# Tuning a minibinder against an ASCH domain-containing protein

The target was an ASCH domain-containing protein from Micrococcales.

Target sequence: MRILTVRQPWAWAIIHAGKDVENRTRNIAGMYRGPVAIHAGLAAFEKDNAAATAHRMAHGGETDTRIVFGAIIGVANLWAVHQDQDGGNCCPHRPVGGPGGSPWAERGAWHLCLDDARPLREPLPYRGALGLRDLPAIVVEQIGVLL

Starting binder sequence: NDDDDDDSEEKYKKVLKKFLKFLEGLSPSSKEKLQKELDNGKPVDEILFEVQKDPKLYDLFYEFIVKNAQ

Computed backbone of the complex, before any changes:
């Protein structure tokens, strides 16, 4: 299992809001496909990010969907990676869409395509990693207990 | 850049120290408690997460992160 560090609120969106594409400027996954731990980093999001602000205000009273930082919040499956030419669907394992595919896909980005998102029962404090790094076996075991 | 987050112990410690300064005029008792935990060698990622579990501190920490994102 590898770790993927994502800025909030986009880490939350992968686990809870159906965000099925993570956009990167390069292929950080190489040939890796399979399970990834979704880590919410300490990287700040834009002050004017209306989606993040609205979500925090709507969910500030509920701890199970609260936005957190510096923790693993769930797992997903990385099933495809490609560089976008058209802002469309990412992978030959799904129907190729024309312009206006996934609303989460950005034009010209490398698309890390995610499915089977599963929240942890509680967040696991952890520091992020550069790129897509392997997790220590003990951490993978801890994640399994929290699923 | 956004693709490759700096995840150094130094970055996490810097964030905590800035948050402690942010607390100085808002919750001196919380600042003192967290400073003691840092001085006693508690891992910084655990301290930052405990802050977020505390209902009193969560909103302050979120406000701090948003203000210091720019």
């Amino acid at each position: 299992m590898r770790i993927l560090t994502v800025r909030q609120p986009w880490a939350w969106a992968i686990i809870h809001a159906g965000k099925d594409v993570e956009n990167r400027t390069r292929n950080i996954a190489g040939m890796y496909r399979g399970p990834v731990a979704i880590h919410a980093g300490l990287a700040a999001f834009e002050k004017d990010n209306a989606a993040a602000t609205a979500h925090r205000m709507a969910h500030g009273g509920e701890t199970d969907t609260r936005i957190v930082f510096g923790a693993i919040i769930g797992v997903a499956n990385l099933w495809a990676v490609h560089q976008d030419q058209d802002g469309g669907n990412c992978c030959p394992h799904r129907p190729v869409g024309g312009p206006g595919g996934s609303p989460w896909a950005e034009r010209g980005a490398w698309h890390l395509c995610l499915d089977d998102a599963r929240p942890l029962r509680e967040p696991l404090p952890y520091r992020g990693a550069l790129g897509l790094r392997d997790l220590p076996a003990i951490v993978v075991e801890q994640i399994g207990v929290l699923l | 850049n956004d693709d490759d987050d700096d995840d150094s112990e130094e970055k996490y410690k810097k964030v905590l120290k800035k948050f402690l300064k942010f607390l100085e005029g808002l919750s001196p008792s919380s600042k003192e408690k967290l400073q003691k935990e840092l001085d006693n060698g508690k891992p910084v990622d655990e301290i930052l997460f405990e802050v977020q579990k505390d209902p009193k501190l969560y909103d302050l920490f979120y406000e701090f992160i948003v203000k210091n994102a720019q």

All structures and binding effects here were computed, and none has been tested experimentally.

## Round 1: Y12K and Y58K

With Y12K and Y58K present, the binder's hold on the target was predicted to loosen. Y12, in binder helix 1, had lain against target L42 and R127. Y58, in helix 4, had rested on target R66 and hydrogen-bonded to the I67 backbone. The variant could not be placed reliably, perhaps because lysines traded flat rings for positive charges beside target arginines.

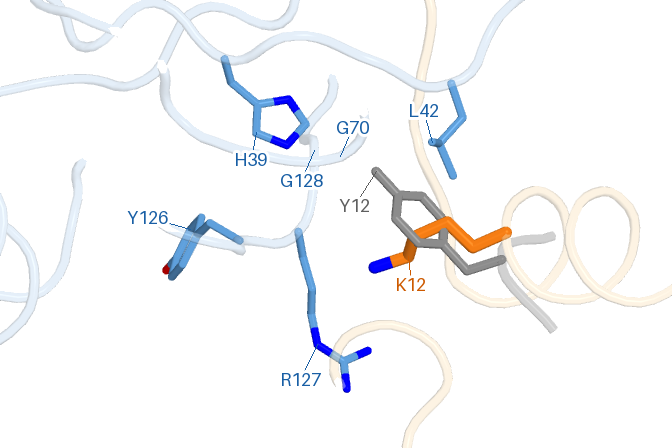
Binder Y12K near target L42, G70 and R127, with the old side chain gray, the new one orange and target residues blue. Only one of the repeated predictions is pictured each time, with dashes for its possible hydrogen bonds; the discussion ignores those that don't recur across predictions.

## Round 2: D5H and Y58N

Added to the best design so far, D5H and Y58N seemed unfavorable to predicted binding. D5, in the binder's N-terminal loop, had only grazed target T5, A43 and L130. No dependable pose emerged, so the new contacts were unknown. Losing the Y58 ring was a plausible cause, though both swaps at that position had come with a partner.

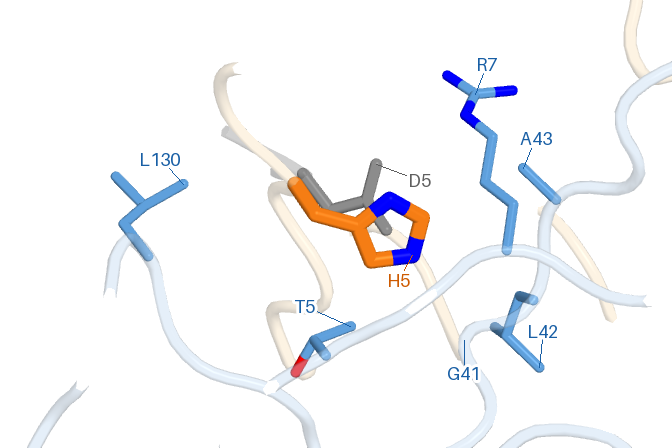
Binder D5H near target T5, R7, A43 and L130.

## Round 3: Q52M and Y62A

The modeling suggested that Q52M and Y62A loosened binding. Q52, in binder helix 3, had touched target F69 and hydrogen-bonded to its backbone, while Y62, in helix 4, had covered target R56, I67 and F69. Methionine lacks glutamine's amide, and alanine offers little surface. Either loss might explain why the binder found no convincing placement.

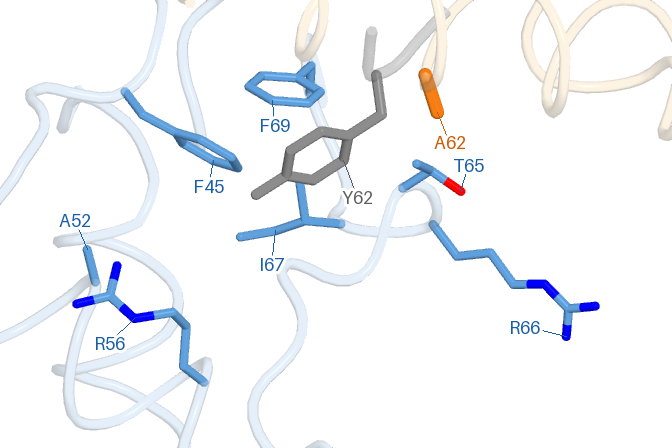
Binder Y62A near target R56, I67 and F69.

## Round 4: D7Q and Q52S

Next came D7Q and Q52S, which were predicted to hurt binding. Binder loop residue D7 had sat against target G128, hydrogen-bonding to its backbone. Glutamine removed the charge there, and serine at 52 may have been too short to reach the target F69 backbone. The pose was too uncertain to check either idea.

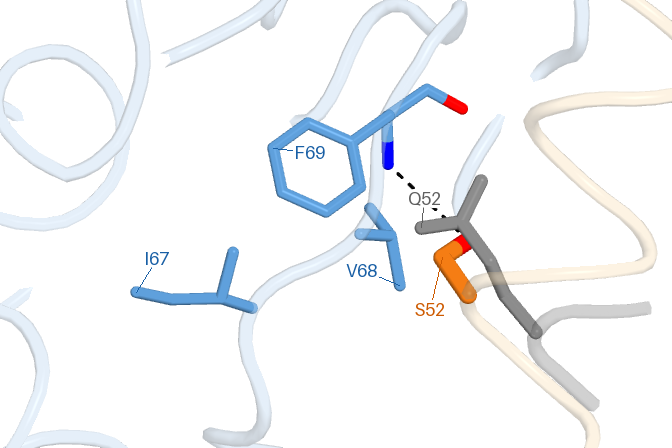
Binder Q52S near target I67, V68 and F69.

## Round 5: Q52F and A69K

The model suggested that Q52F and A69K left affinity lower than before. Phenylalanine could not supply the side-chain hydrogen bond of Q52, and lysine added bulk and charge where A69, near the binder's C-terminus, had touched target A44. With no trustworthy pose, the two effects could not be separated.

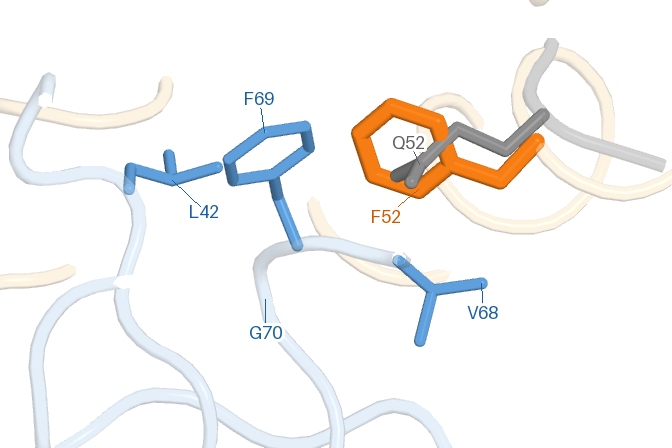
Binder Q52F, laid onto the earlier design's pose, near target L42, V68 and F69.

## Round 6: D7N and E9D

The likely effect of D7N and E9D was that predicted binding stayed about the same. Binder N7 still touched target G128, but its backbone hydrogen bond went to target L42 instead. In helix 1, the shorter D9 preserved the salt bridge to target R127 and also leaned against it. These conservative swaps apparently made equivalent contacts, and the starting design remained the best so far.

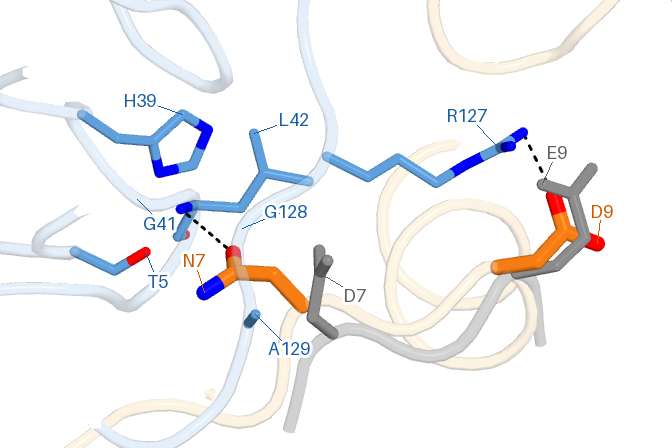
Binder D7N and E9D near target L42, R127 and G128.

## Round 7: D5E and F49L

With D5E and F49L in place, the binder's hold was expected to tighten. E5 made no lasting target contact, and L49, in helix 3, covered target P123 and P125 as phenylalanine had, so an aromatic ring seemed unnecessary there. Elsewhere, binder D4 met target L130, D45 met target P125, and Y12 hydrogen-bonded to target H39. The gain may have come from this resettling, and both swaps were kept.

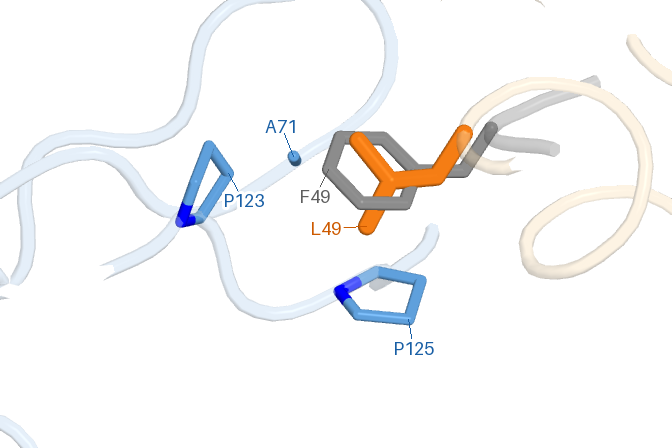
Binder F49L near target A71, P123 and P125.

## Round 8: D7E

D7E alone appeared favorable to predicted binding and was carried forward. In the best design so far, D7 had touched target G41 and G128 and hydrogen-bonded to the L42 backbone. E7 retained all of this, reached target T5, and bonded to target R127 through its own backbone. The extra methylene probably fitted the site more fully, outweighing the loss of binder E9's salt bridge to R127 and D4's contact with target L130.

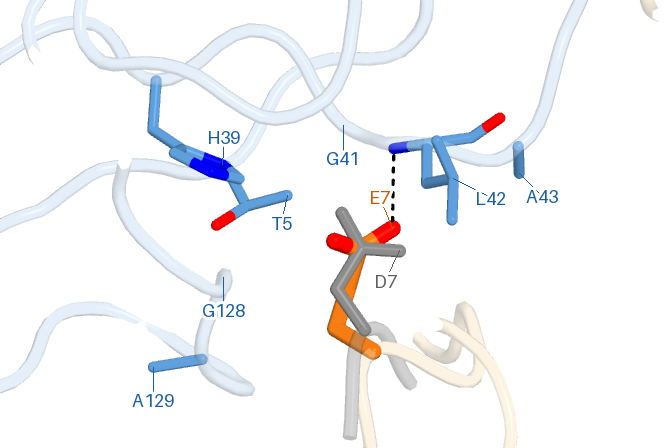
Binder D7E near target T5, G41, L42 and G128.

## Round 9: Y12R and D45E

The modeled complex suggested that Y12R and D45E weakened binding, so neither was kept. R12 still lay against target L42 and R127 but lost G70, and it put a positive charge beside an arginine. In helix 3, E45 retained target P125 but gave up the packing and backbone hydrogen bond that D45 had made with target Y126. Binder E7 also slipped off target T5.

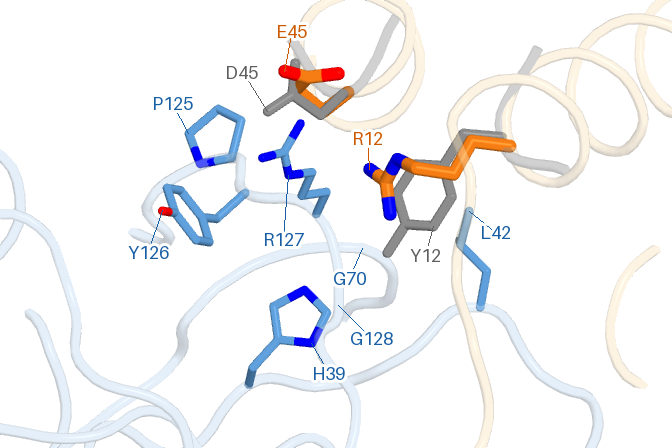
Binder Y12R and D45E near target L42, G70, P125, Y126 and R127.

## Round 10: D45P and I65K

D45P and I65K were predicted to help binding greatly. P45 gave up the hydrogen bond to target Y126 but spread its contact across P125, Y126 and R127, a stretch that may suit a compact, nonpolar ring. In helix 4, I65 had touched only target F69. K65 added target A44 and F45 and hydrogen-bonded to the L42 backbone, consistent with a long greasy stem ending in a donor. Binder Y12 also gained a bond to the target G128 backbone. Both swaps were kept, with the credit undivided.

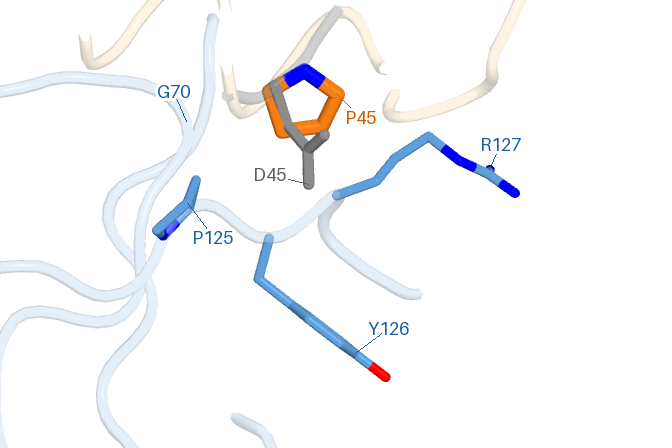
Binder D45P near target P125, Y126 and R127.

## Round 11: P45Y and Q52D

The model put affinity with P45Y and Q52D far lower than before, and offered no reliable pose. Tyrosine may have been too large for proline's seat on target P125 to R127. Q52 had been touching target V68 and bonding to the F69 backbone, a role that the shorter, charged aspartate might not fill.

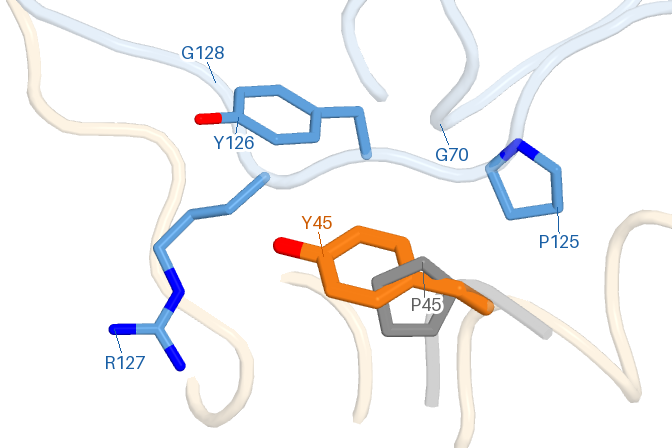
Binder P45Y near target P125, Y126 and R127.

## Round 12: E7K and E46K

The likely effect of E7K and E46K was much weaker predicted binding. K7 lost all steady contact, including the bonds E7 had made to target L42, R127 and G128. Unlike the acids and amides tried there, lysine's side chain cannot accept hydrogen bonds, which may have mattered. Binder D2 also lost its salt bridge to target R7, and D3 its bonds to target T25. K46, in helix 3, still touched target P125, making position 7 the likelier cause.

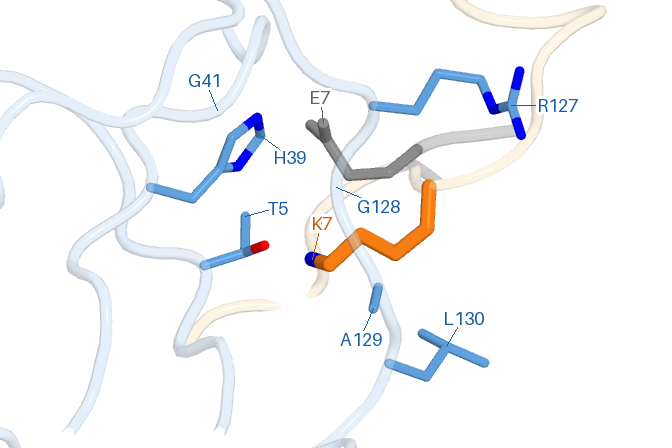
Binder E7K near target T5, G41, R127 and G128.

## Round 13: L38F and V51A

With L38F and V51A present, the hold on the target was predicted to tighten, and both were kept. Neither position, in helices 2 and 3 respectively, steadily touched the target before or after, so direct contacts did not explain the gain. Repacking within the binder may have repositioned its N-terminal loop: D2 formed a backbone-to-backbone bond with target N23, while D4 gained a salt bridge to target R24 and contact with L130. Binder Y62 left target R56, and K65 left target A44.

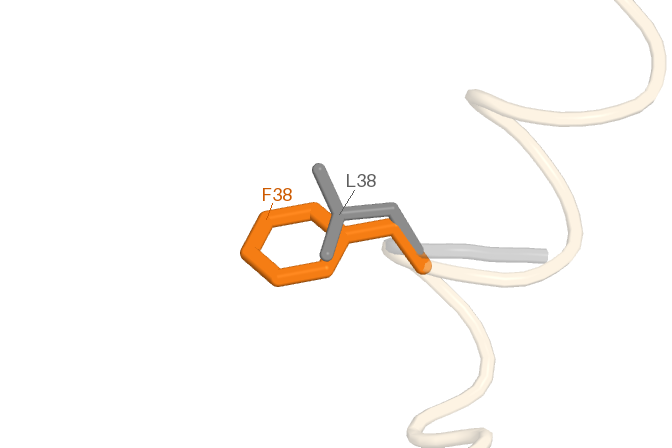
Binder L38F, with no target residue close enough to be drawn.

## Round 14: E9Q and Y62F

E9Q and Y62F seemed strongly unfavorable to predicted binding. Q9 only brushed target R127, where E9 had packed, perhaps because the charge attraction was gone. F62 kept target F45 and I67 and added R56, so its contacts showed no obvious defect. The clearer damage was distant: binder N1 lost its packing on target W10 and its hydrogen bonds to K19 and N23.

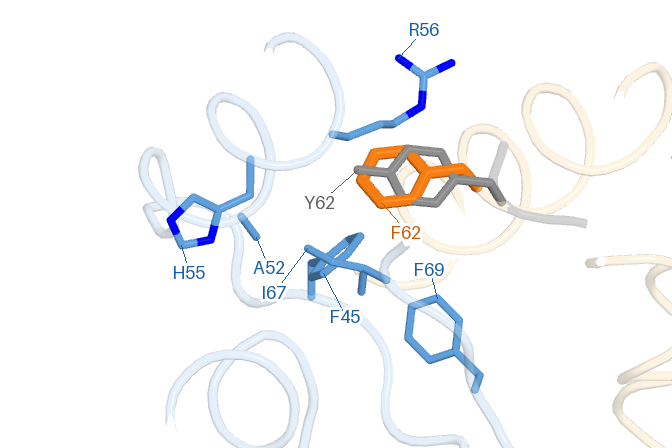
Binder Y62F near target F45, R56 and I67.

## Round 15: Q52S and A69G

The modeled complex suggested that Q52S and A69G loosened binding sharply. S52 still touched target V68, but the hydrogen bonds to target R66 and the F69 backbone disappeared, supporting the idea that serine was too short. G69, lacking alanine's methyl, no longer held target A44. Binder D2 also lost its backbone bond to target N23.

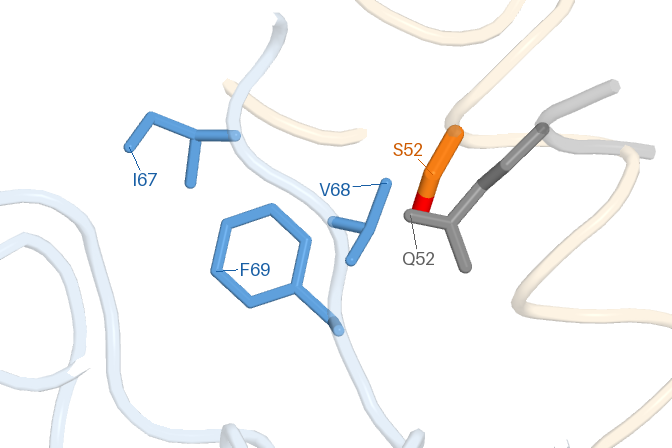
Binder Q52S beside target I67, V68 and F69.

## Round 16: S8W and V66Y

S8W and V66Y were predicted to hurt binding badly. Binder loop residue S8 had only skimmed target R127, whereas W8 covered R127, G128 and A129. In helix 4, V66 had touched target F45 and bonded to K47 through its own backbone, but Y66 lay on target A44 and F69 instead. The pose shifted, and binder N1 lost target W10, K19 and E22. The bulky rings probably gained local contact at the expense of the overall fit.

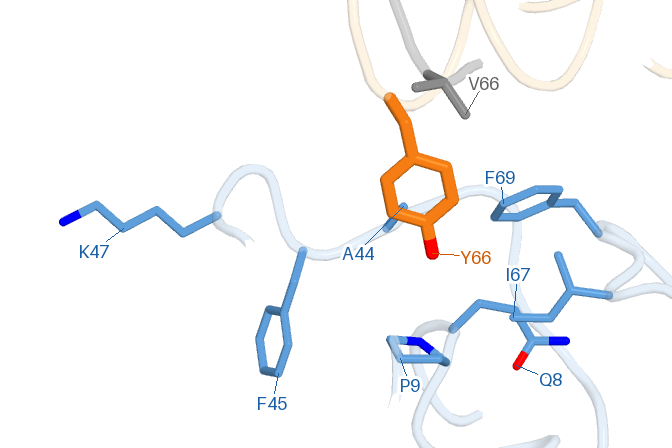
Binder V66Y near target A44, F45, K47 and F69.

## Round 17: N1S and P45R

The model suggested that N1S and P45R left affinity far lower than before. Binder N1 had packed against target W10 and N23 within a hydrogen-bond network involving K19, E22, N23 and E106. The smaller S1 merely grazed E106. R45 kept target P125 and Y126 but lost R127, possibly through charge repulsion. Binder E5 also lost a salt bridge to target R7.

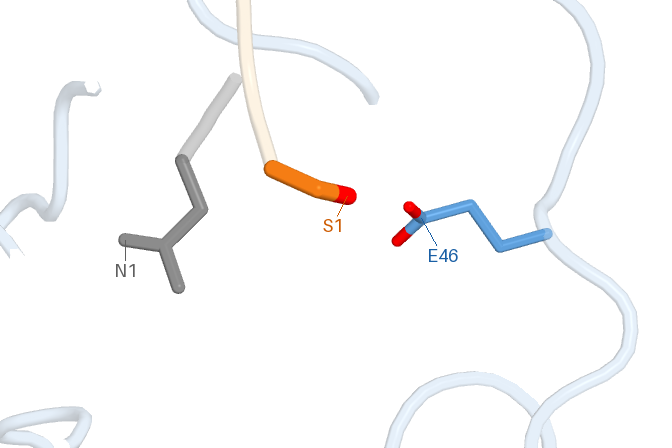
Binder N1S near target E46, with the old binder laid onto the new pose.

## What the predictions favor

The best design overall came from round 13 and carried D5E, D7E, L38F, D45P, F49L, V51A and I65K. Its modeled interface was confident, and its predicted binding was far better than at the start.

Final binder sequence: NDDDEDESEEKYKKVLKKFLKFLEGLSPSSKEKLQKEFDNGKPVPEILLEAQKDPKLYDLFYEFKVKNAQ

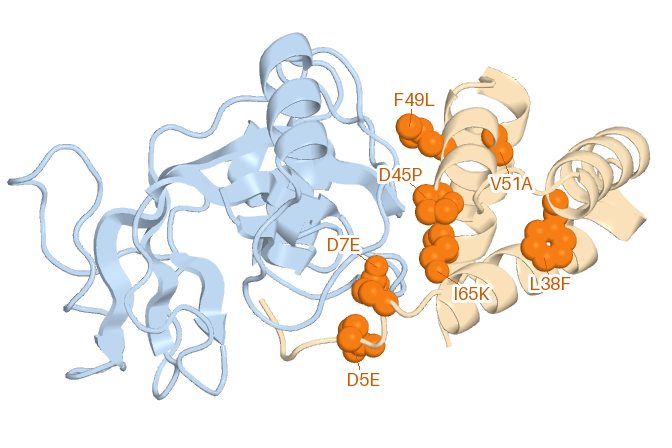
The final complex, with the target pale blue, the binder pale orange and side chains that differ from the start as orange spheres.

The predictions favored a polar, acidic N-terminal loop. Binder N1 anchored it beside target W10 and N23, while D2, D4 and E5 paired with target R7, R24 and R26. Glutamate at 7, the only swap tested alone, was preferred to aspartate for reaching between target T5, L42 and G128.

Along the helices, the predictions favored tyrosine at binder 12 against target L42 and R127, an acid at 9 beside R127, and compact P45 with L49 on the target's P123 to R127 stretch. Target R66 to F69 suited glutamine at binder 52 and tyrosines at 58 and 62. Binder K65 combined packing with a bond to the target L42 backbone, while the small V66 and A69 fitted target F45 and A44.

Changes to avoid included positive charges at binder 7, 12, 45 and 58, bulky rings at 8, 45 and 66, shrinking N1, and replacing Q52, which lowered predicted binding in every pairing tried. Because these swaps came in pairs, each individual preference remained an inference.